Engineer: The target is a Fiersviridae coat protein, or possibly one domain of it: MAAFASVVLQDHAAVDVTFLPRNLEGGIATFVSSDGVPVNDKKITLNMGRPSATGRRKVNIKIAIPVVQDVVVAGVSRPTVVRTAYADMTFQFESTSSLTERADIRDFAYNLLGKAVIVDAIDKVEGPW

The starting design is a 94-residue minibinder: QEEDEEFQEINFAEFAAANKDEGNFFMRLEQSEDEGEGGRRRRVRISIFFPNGNTVTMTFYYEDNPKAEEAYFDQDDDDDFEDFFNEFERRRRQ

Predicted starting complex, target first:
Amino acid sequence: MAAFASVVLQDHAAVDVTFLPRNLEGGIATFVSSDGVPVNDKKITLNMGRPSATGRRKVNIKIAIPVVQDVVVAGVSRPTVVRTAYADMTFQFESTSSLTERADIRDFAYNLLGKAVIVDAIDKVEGPW
Amino acid sequence: QEEDEEFQEINFAEFAAANKDEGNFFMRLEQSEDEGEGGRRRRVRISIFFPNGNTVTMTFYYEDNPKAEEAYFDQDDDDDFEDFFNEFERRRRQ
């Protein structure tokens, strides 16, 4: 297993976002990007599931990005999480899968996310209708 | 054209050609809409099923406050992926 270390990702504006390791318990690694205001925290979890009775393996990756807006209550403005955007990815592998077979599906998933029909589907999740 | 909670299948030939994939795999794009506080929101699920039994499912969606901590919640859907694979094999027999 790679070291439980920071992960740097770029957002759509090509700005680096650094996720620092926060917790590693029960096979679940949690990474958090924080600017010092907890409601703004972005999170990534990597869950390496235990083999099933048949030996199938799961790898789950979840990304949670809060959408924060200032909400005024009784004249006081407070940053408030009004919704959270999630990306949830689950890979399943046969116990007998080869390294090449696992890399192929990872590469297909990666390449698929760049295809126009998929980009359009994802980008319109919150777009005007 | 307005989209319902029904799913839509992507043409495998188009995707396979673009990715040099000659294998027998199944891909499904599912789109559903719910009504949130600011209007309609889309949930998008993309699944790839290989005949060798390997799968990936990717889901993109919003949840309303106060669910900021839900990045950690469990969402194992093994039975759903097996159901897709079994349906794929049944179709091929016909």

How does it sit?

Analyst: Every structure and binding outcome here is a computer prediction, not a measurement. The binder's third strand pairs, backbone to backbone, with the target strand from Thr84 to Gln92. Hydrophobic side chains from the binder's sheet meet the target's helices around Leu112 and Ile122, while its second and third helices lie against the target's sheet.

Engineer: What happens on swapping the binder's tyrosine 72 to phenylalanine?

Analyst: The predicted effect is positive, making this the best design so far. In the second helix, Tyr72 only grazes the target. Phe72 nestles against the target's Lys62, Ile63, Tyr86 and Asp88 and forms a backbone hydrogen bond with Lys62. Dropping the hydroxyl probably lets the ring settle more easily.

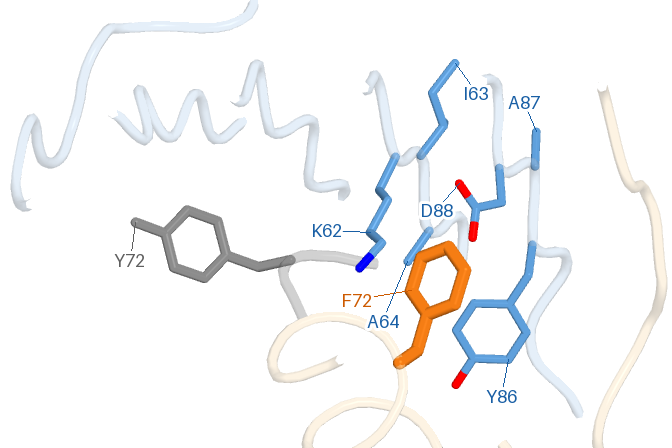
Tyrosine 72 to phenylalanine near the target's Lys62 and Tyr86, with the old side chain gray, the new one orange and target residues blue. These views use one predicted model apiece and draw its polar contacts as dashes; the description keeps to bonds found in a majority of the models.

Engineer: On that design, what about arginine 40 to serine, phenylalanine 73 to methionine and phenylalanine 85 to tyrosine?

Analyst: The predicted effect is strongly negative. In the second helix, Phe73 covers the target's Lys43, Thr45, Lys62 and Ala64, whereas Met73 reaches only Thr45. Ser40 loses a faint contact, and Tyr85 trades the target's Gln92 for a hydrogen bond to Glu94. Losing the broad ring at 73 is a plausible cause, though not isolated.

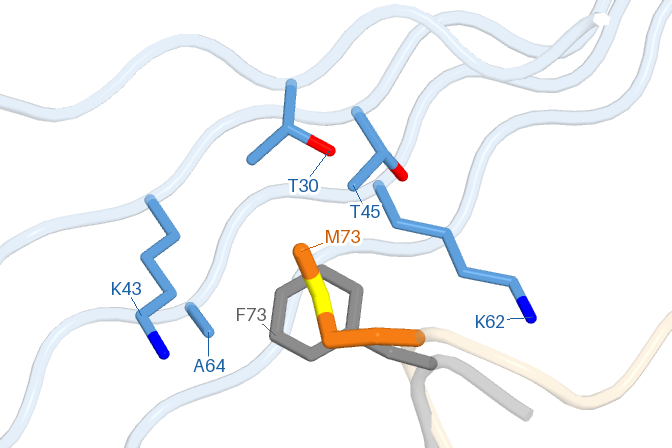
Phenylalanine 73 to methionine, with the target's Lys43, Thr45, Lys62 and Ala64.

Engineer: And threonine 55 to methionine alone?

Analyst: That comes out neutral. This third-strand position keeps its backbone pairing with the target's Gln92, and methionine adds side-chain contact there without apparent benefit.

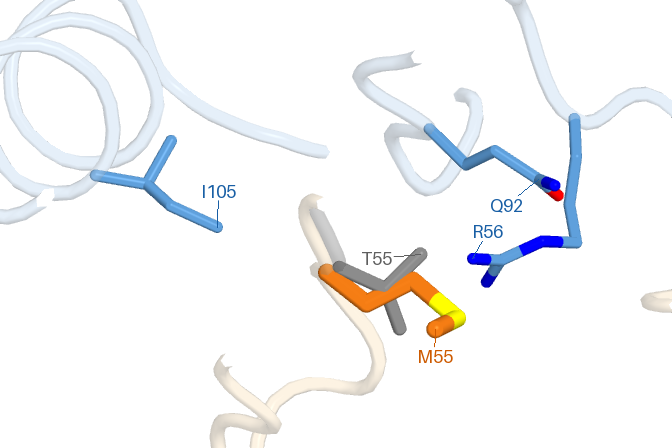
Threonine 55 to methionine, with the target's Arg56 and Gln92.

Engineer: Suppose we take alanine 68 to isoleucine, phenylalanines 72 and 73 to tyrosine, and phenylalanine 81 to alanine?

Analyst: Together their predicted effect is negative. The binder shifts: Tyr72 keeps just its backbone bond, Tyr73 has no lasting contact, and Ile68 is marginal. In the third helix, Ala81 gives up the ring's packing against the target's Thr90 and Gln92. The binder's helices seem to lose their hold on the target's sheet.

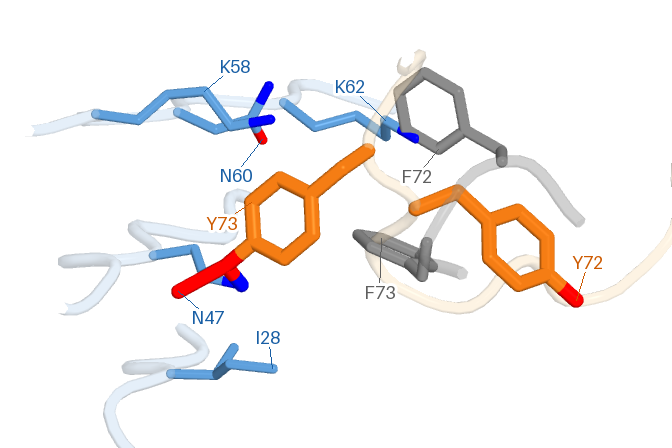
Phenylalanines 72 and 73 to tyrosine, with the target's Asn47, Asn60 and Lys62.

Engineer: How about aspartate 64 to glutamate, phenylalanine 72 to alanine and glutamate 89 to serine?

Analyst: The prediction is negative. Glu64 reaches the target's Arg83, and Ser89 removes a like charge near its Glu94. But Ala72 loses all the ring's contacts, and the neighboring binder residue Glu69 lets go of the target's Tyr86, which likely outweighs those gains.

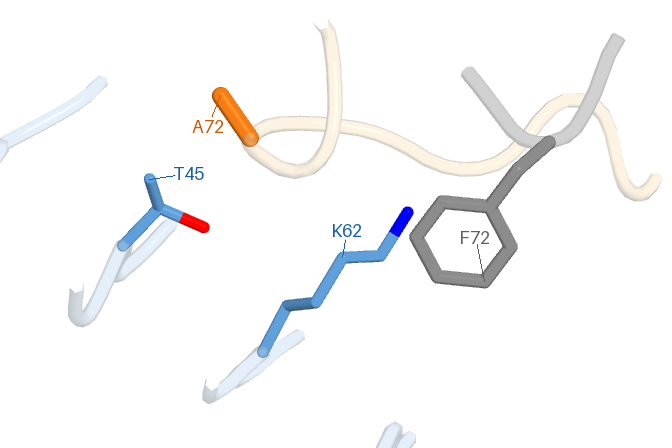
Phenylalanine 72 to alanine, with the target's Thr45 and Lys62.

Engineer: What of phenylalanine 12 to tyrosine, glutamate 14 to aspartate, glutamate 69 to valine and glutamate 82 to lysine?

Analyst: This design also has a negative predicted effect. Val69, in the second helix, still holds the target's Tyr86 but cannot form glutamate's salt bridge with Lys43, the likeliest cost. Position 12 stays against the target's Val117, while 14 and 82 make no regular contact.

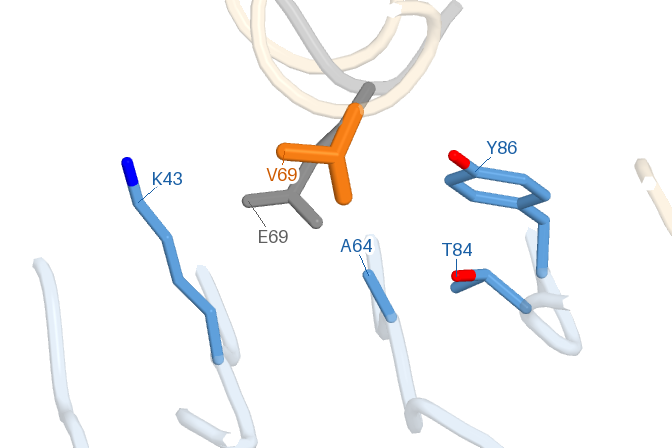
Glutamate 69 to valine, with the target's Lys43 and Tyr86.

Engineer: And phenylalanine 12 to tyrosine with glutamate 14 to valine, leucine 29 to phenylalanine and phenylalanine 81 to tryptophan?

Analyst: The prediction is essentially unchanged. In the first strand, Phe29 keeps the target's Ile118 but loses Ala121. Tyr12 and Trp81 lose their contacts, and Val14 has none. Those losses appear tolerable, or are offset as the binder's Val56 meets the target's Ala109.

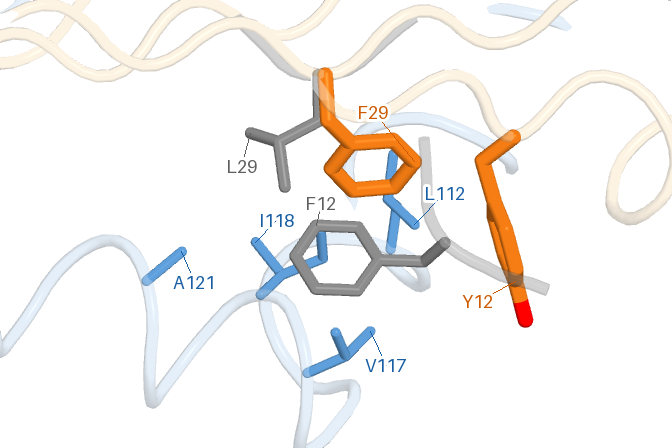
Leucine 29 to phenylalanine and phenylalanine 12 to tyrosine, with the target's Val117, Ile118 and Ala121.

Engineer: What about tyrosine 61 to methionine, tyrosine 62 to leucine and glutamate 63 to aspartate?

Analyst: Here the predicted effect is positive, and this becomes the best design so far. At the end of the third strand, Met61 and Asp63 preserve backbone pairing with the target's Tyr86 and Thr84. Leu62 keeps the target's Arg83 and Ala85, exchanging Thr84 and Val125 for Glu126. The binder's Ala68 also closes onto Tyr86. Smaller side chains may fit better here, but no single swap can be credited.

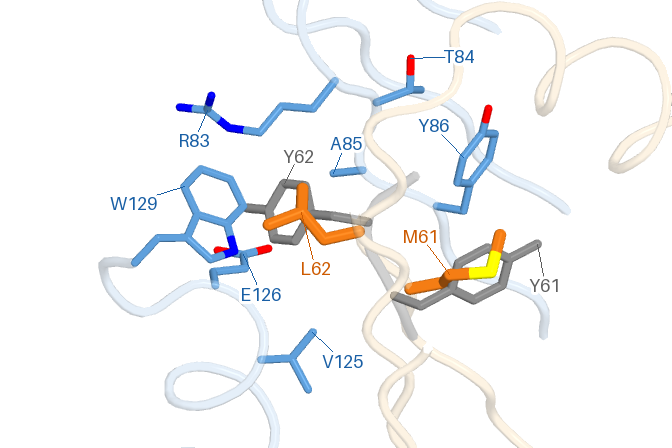
Tyrosine 62 to leucine and tyrosine 61 to methionine, with the target's Arg83, Ala85 and Tyr86.

Engineer: From there, methionine 27 to phenylalanine, threonine 55 to valine, aspartate 64 to tyrosine and phenylalanine 72 to tyrosine?

Analyst: A large negative effect is predicted. Val55 loses threonine's hydrogen bond to the target's Arg56, and the binder's Ala68 leaves Tyr86. Yet Phe27 and Tyr72 keep their contacts, and Tyr64 gains the target's Arg83. The restored hydroxyl at 72 is a suspect, but the contacts don't explain so large a drop.

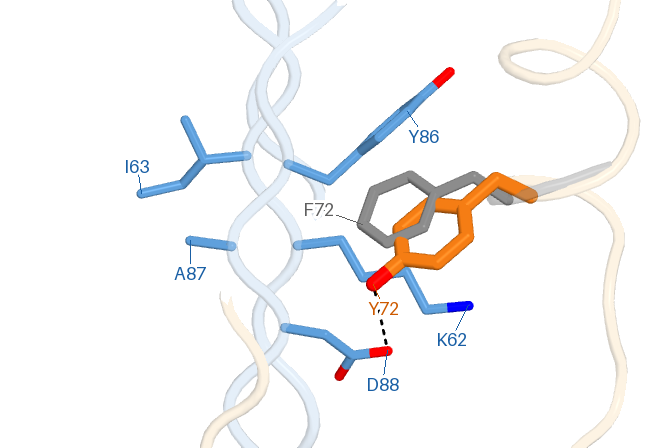
Phenylalanine 72 to tyrosine, with the target's Lys62, Tyr86 and Asp88.

Engineer: What follows from isoleucine 48 to tyrosine, asparagine 52 to arginine, threonine 57 to glutamine and phenylalanine 81 to lysine?

Analyst: The net predicted effect is neutral. Tyr48 still meets the target's Leu112, and Gln57 still pairs with Thr90. Arg52, in a loop, gains a salt bridge to the target's Glu101, while Lys81 loosens from Gln92. Gains and losses may cancel.

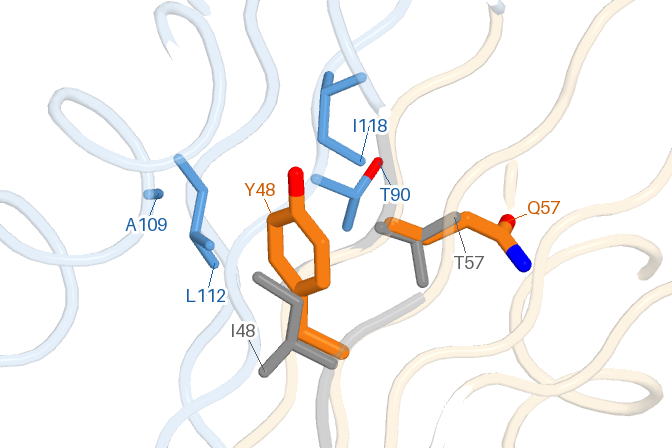
Threonine 57 to glutamine and isoleucine 48 to tyrosine, with the target's Thr90 and Leu112.

Engineer: And phenylalanine 85 to glutamate by itself?

Analyst: The prediction hardly moves. This third-helix position exchanges packing against the target's Arg56 for a salt bridge with it, but nearby Glu94 on the target may repel the new charge.

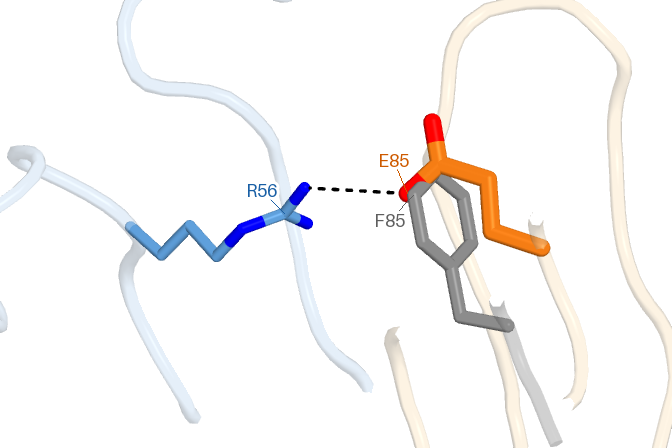
Phenylalanine 85 to glutamate, with the target's Arg56.

Engineer: How do glutamate 22 to lysine, asparagine 54 to aspartate and phenylalanine 60 to methionine fare?

Analyst: Again there is no clear predicted change. Lys22, in a loop, gains a salt bridge to the target's Asp104. Against that, Asp54 sits near the like-charged Glu101, and Met60 keeps the target's Ile122 but loses Ala87 and Leu113.

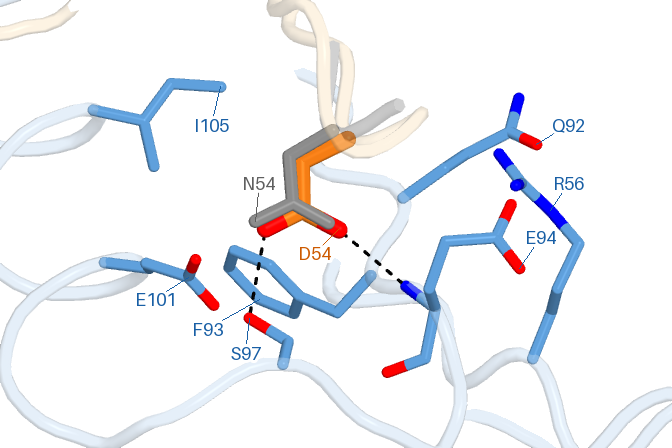
Asparagine 54 to aspartate, with the target's Phe93, Glu94 and Glu101.

Engineer: What about asparagine 52 to serine, threonine 57 to isoleucine, aspartate 77 to asparagine and phenylalanine 85 to glutamate?

Analyst: Their predicted effect is positive, giving a new best design so far. Asn77 removes a negative loop charge near the target's Asp88, plausibly easing repulsion. Ile57 suits a strand and keeps the pairing with the target's Thr90. Ser52 remains marginal, and Glu85 has no persistent contact here. The credit stays with the group.

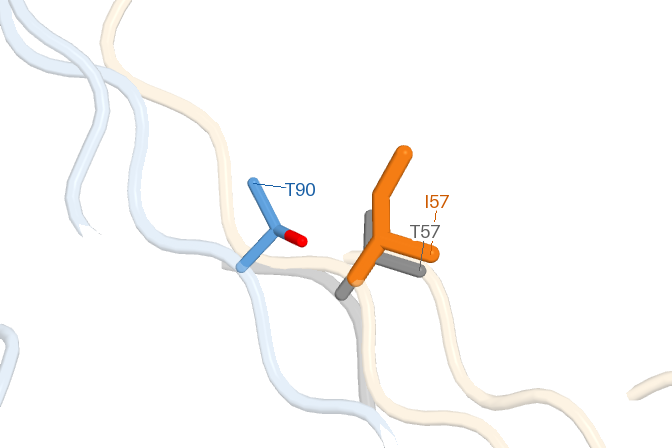
Threonine 57 to isoleucine, with the target's Thr90.

Engineer: On that design, methionine 58 to asparagine?

Analyst: Negative, by the prediction. Met58 reaches from the third strand to the target's Met89, Ala109 and Leu113, whereas Asn58 touches only Met89. A short polar side chain probably leaves this hydrophobic pocket underfilled.

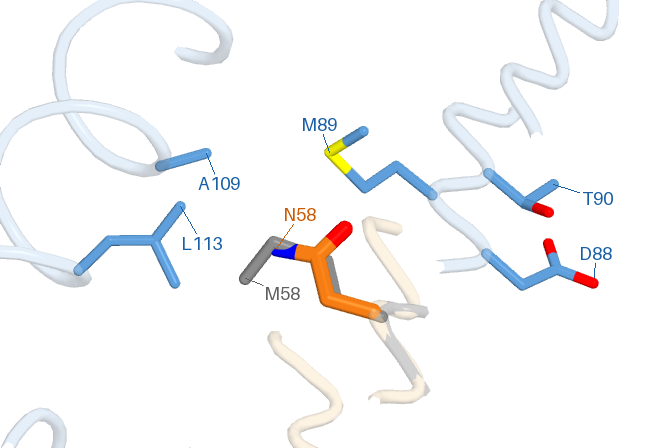
Methionine 58 to asparagine, with the target's Met89, Ala109 and Leu113.

Engineer: And glutamine 8 to arginine, phenylalanine 25 to methionine, threonine 55 to methionine and aspartate 64 to glutamate?

Analyst: The predicted effect is positive, so this is now the best design so far. The binder shifts, bringing Glu64 and Arg40 against the target's Trp129, while Met55 lies along its Arg56. Met25 gives up the target's Phe108, and Arg8 makes no lasting contact. Met55 alone was neutral earlier, so the gain may reflect the new seating.

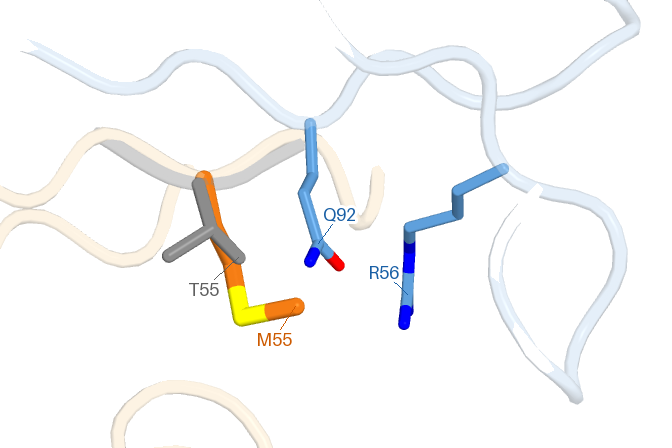
Threonine 55 to methionine, with the target's Arg56 and Gln92.

Engineer: Then methionine 55 to tyrosine, valine 56 to leucine and glutamate 85 to tyrosine?

Analyst: The predicted effect turns out negative. Tyr55 moves from the target's Arg56 to Gln92, and Leu56 adds Ala109. Tyr85 replaces a salt bridge to Arg56 with a hydrogen bond and packing, and the binder's Gly53 loses its bond to that arginine. Disturbing this cluster may cost more than the extra bulk gains.

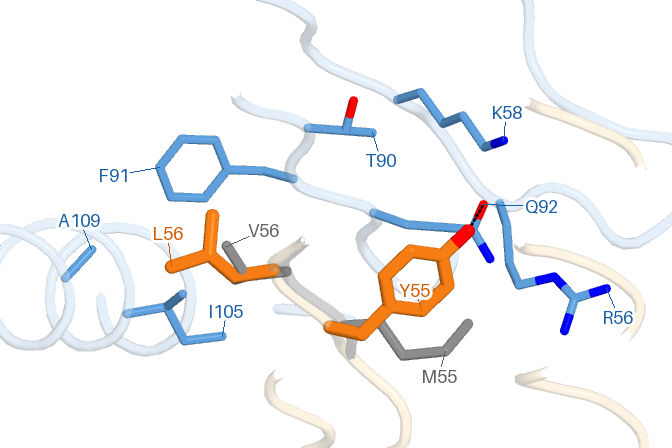
Methionine 55 to tyrosine and valine 56 to leucine, with the target's Arg56, Gln92 and Ala109.

Engineer: Which design is best overall?

Analyst: The one that introduces Arg8, Met25, Met55 and Glu64. Its predicted binding is far better than the start's, with a confidently modelled interface: QEEDEEFREINFAEFAAANKDEGNMFMRLEQSEDEGEGGRRRRVRISIFFPSGNMVIMTFMLDENPKAEEAFFDQDNDDDFEDFENEFERRRRQ

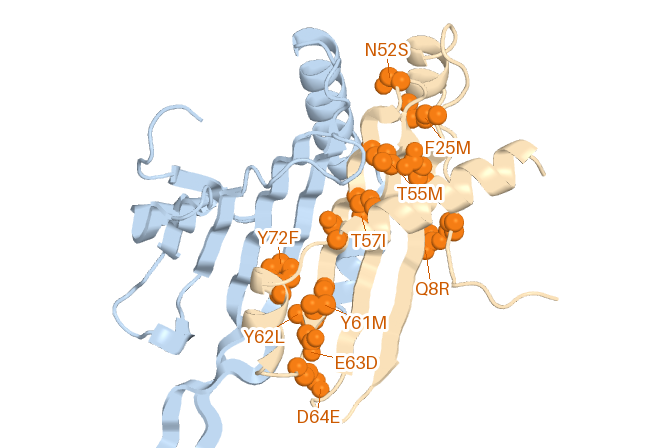
The final complex, with the target pale blue, the binder pale orange and side chains that differ from the start as orange spheres.

Engineer: So what does this target want?

Analyst: The predictions favor a binder strand, positions 55 to 63, paired with the target's Thr84 to Gln92. Several side chains along it can vary, but 58 needs something long and hydrophobic, like methionine, reaching the target's Met89 and Leu113. The binder's Leu29, Phe50 and Phe60 supply further nonpolar contact with the target's helices.

Against the target's sheet, they favor phenylalanine at 72, the clearest single gain. Less directly, they support phenylalanine at 73, glutamate at 69 facing the target's Lys43, and a neutral residue at 77 near its Asp88. They argue against tyrosine or alanine at 72, a short polar residue at 58, and assuming that an added salt bridge or larger ring will help.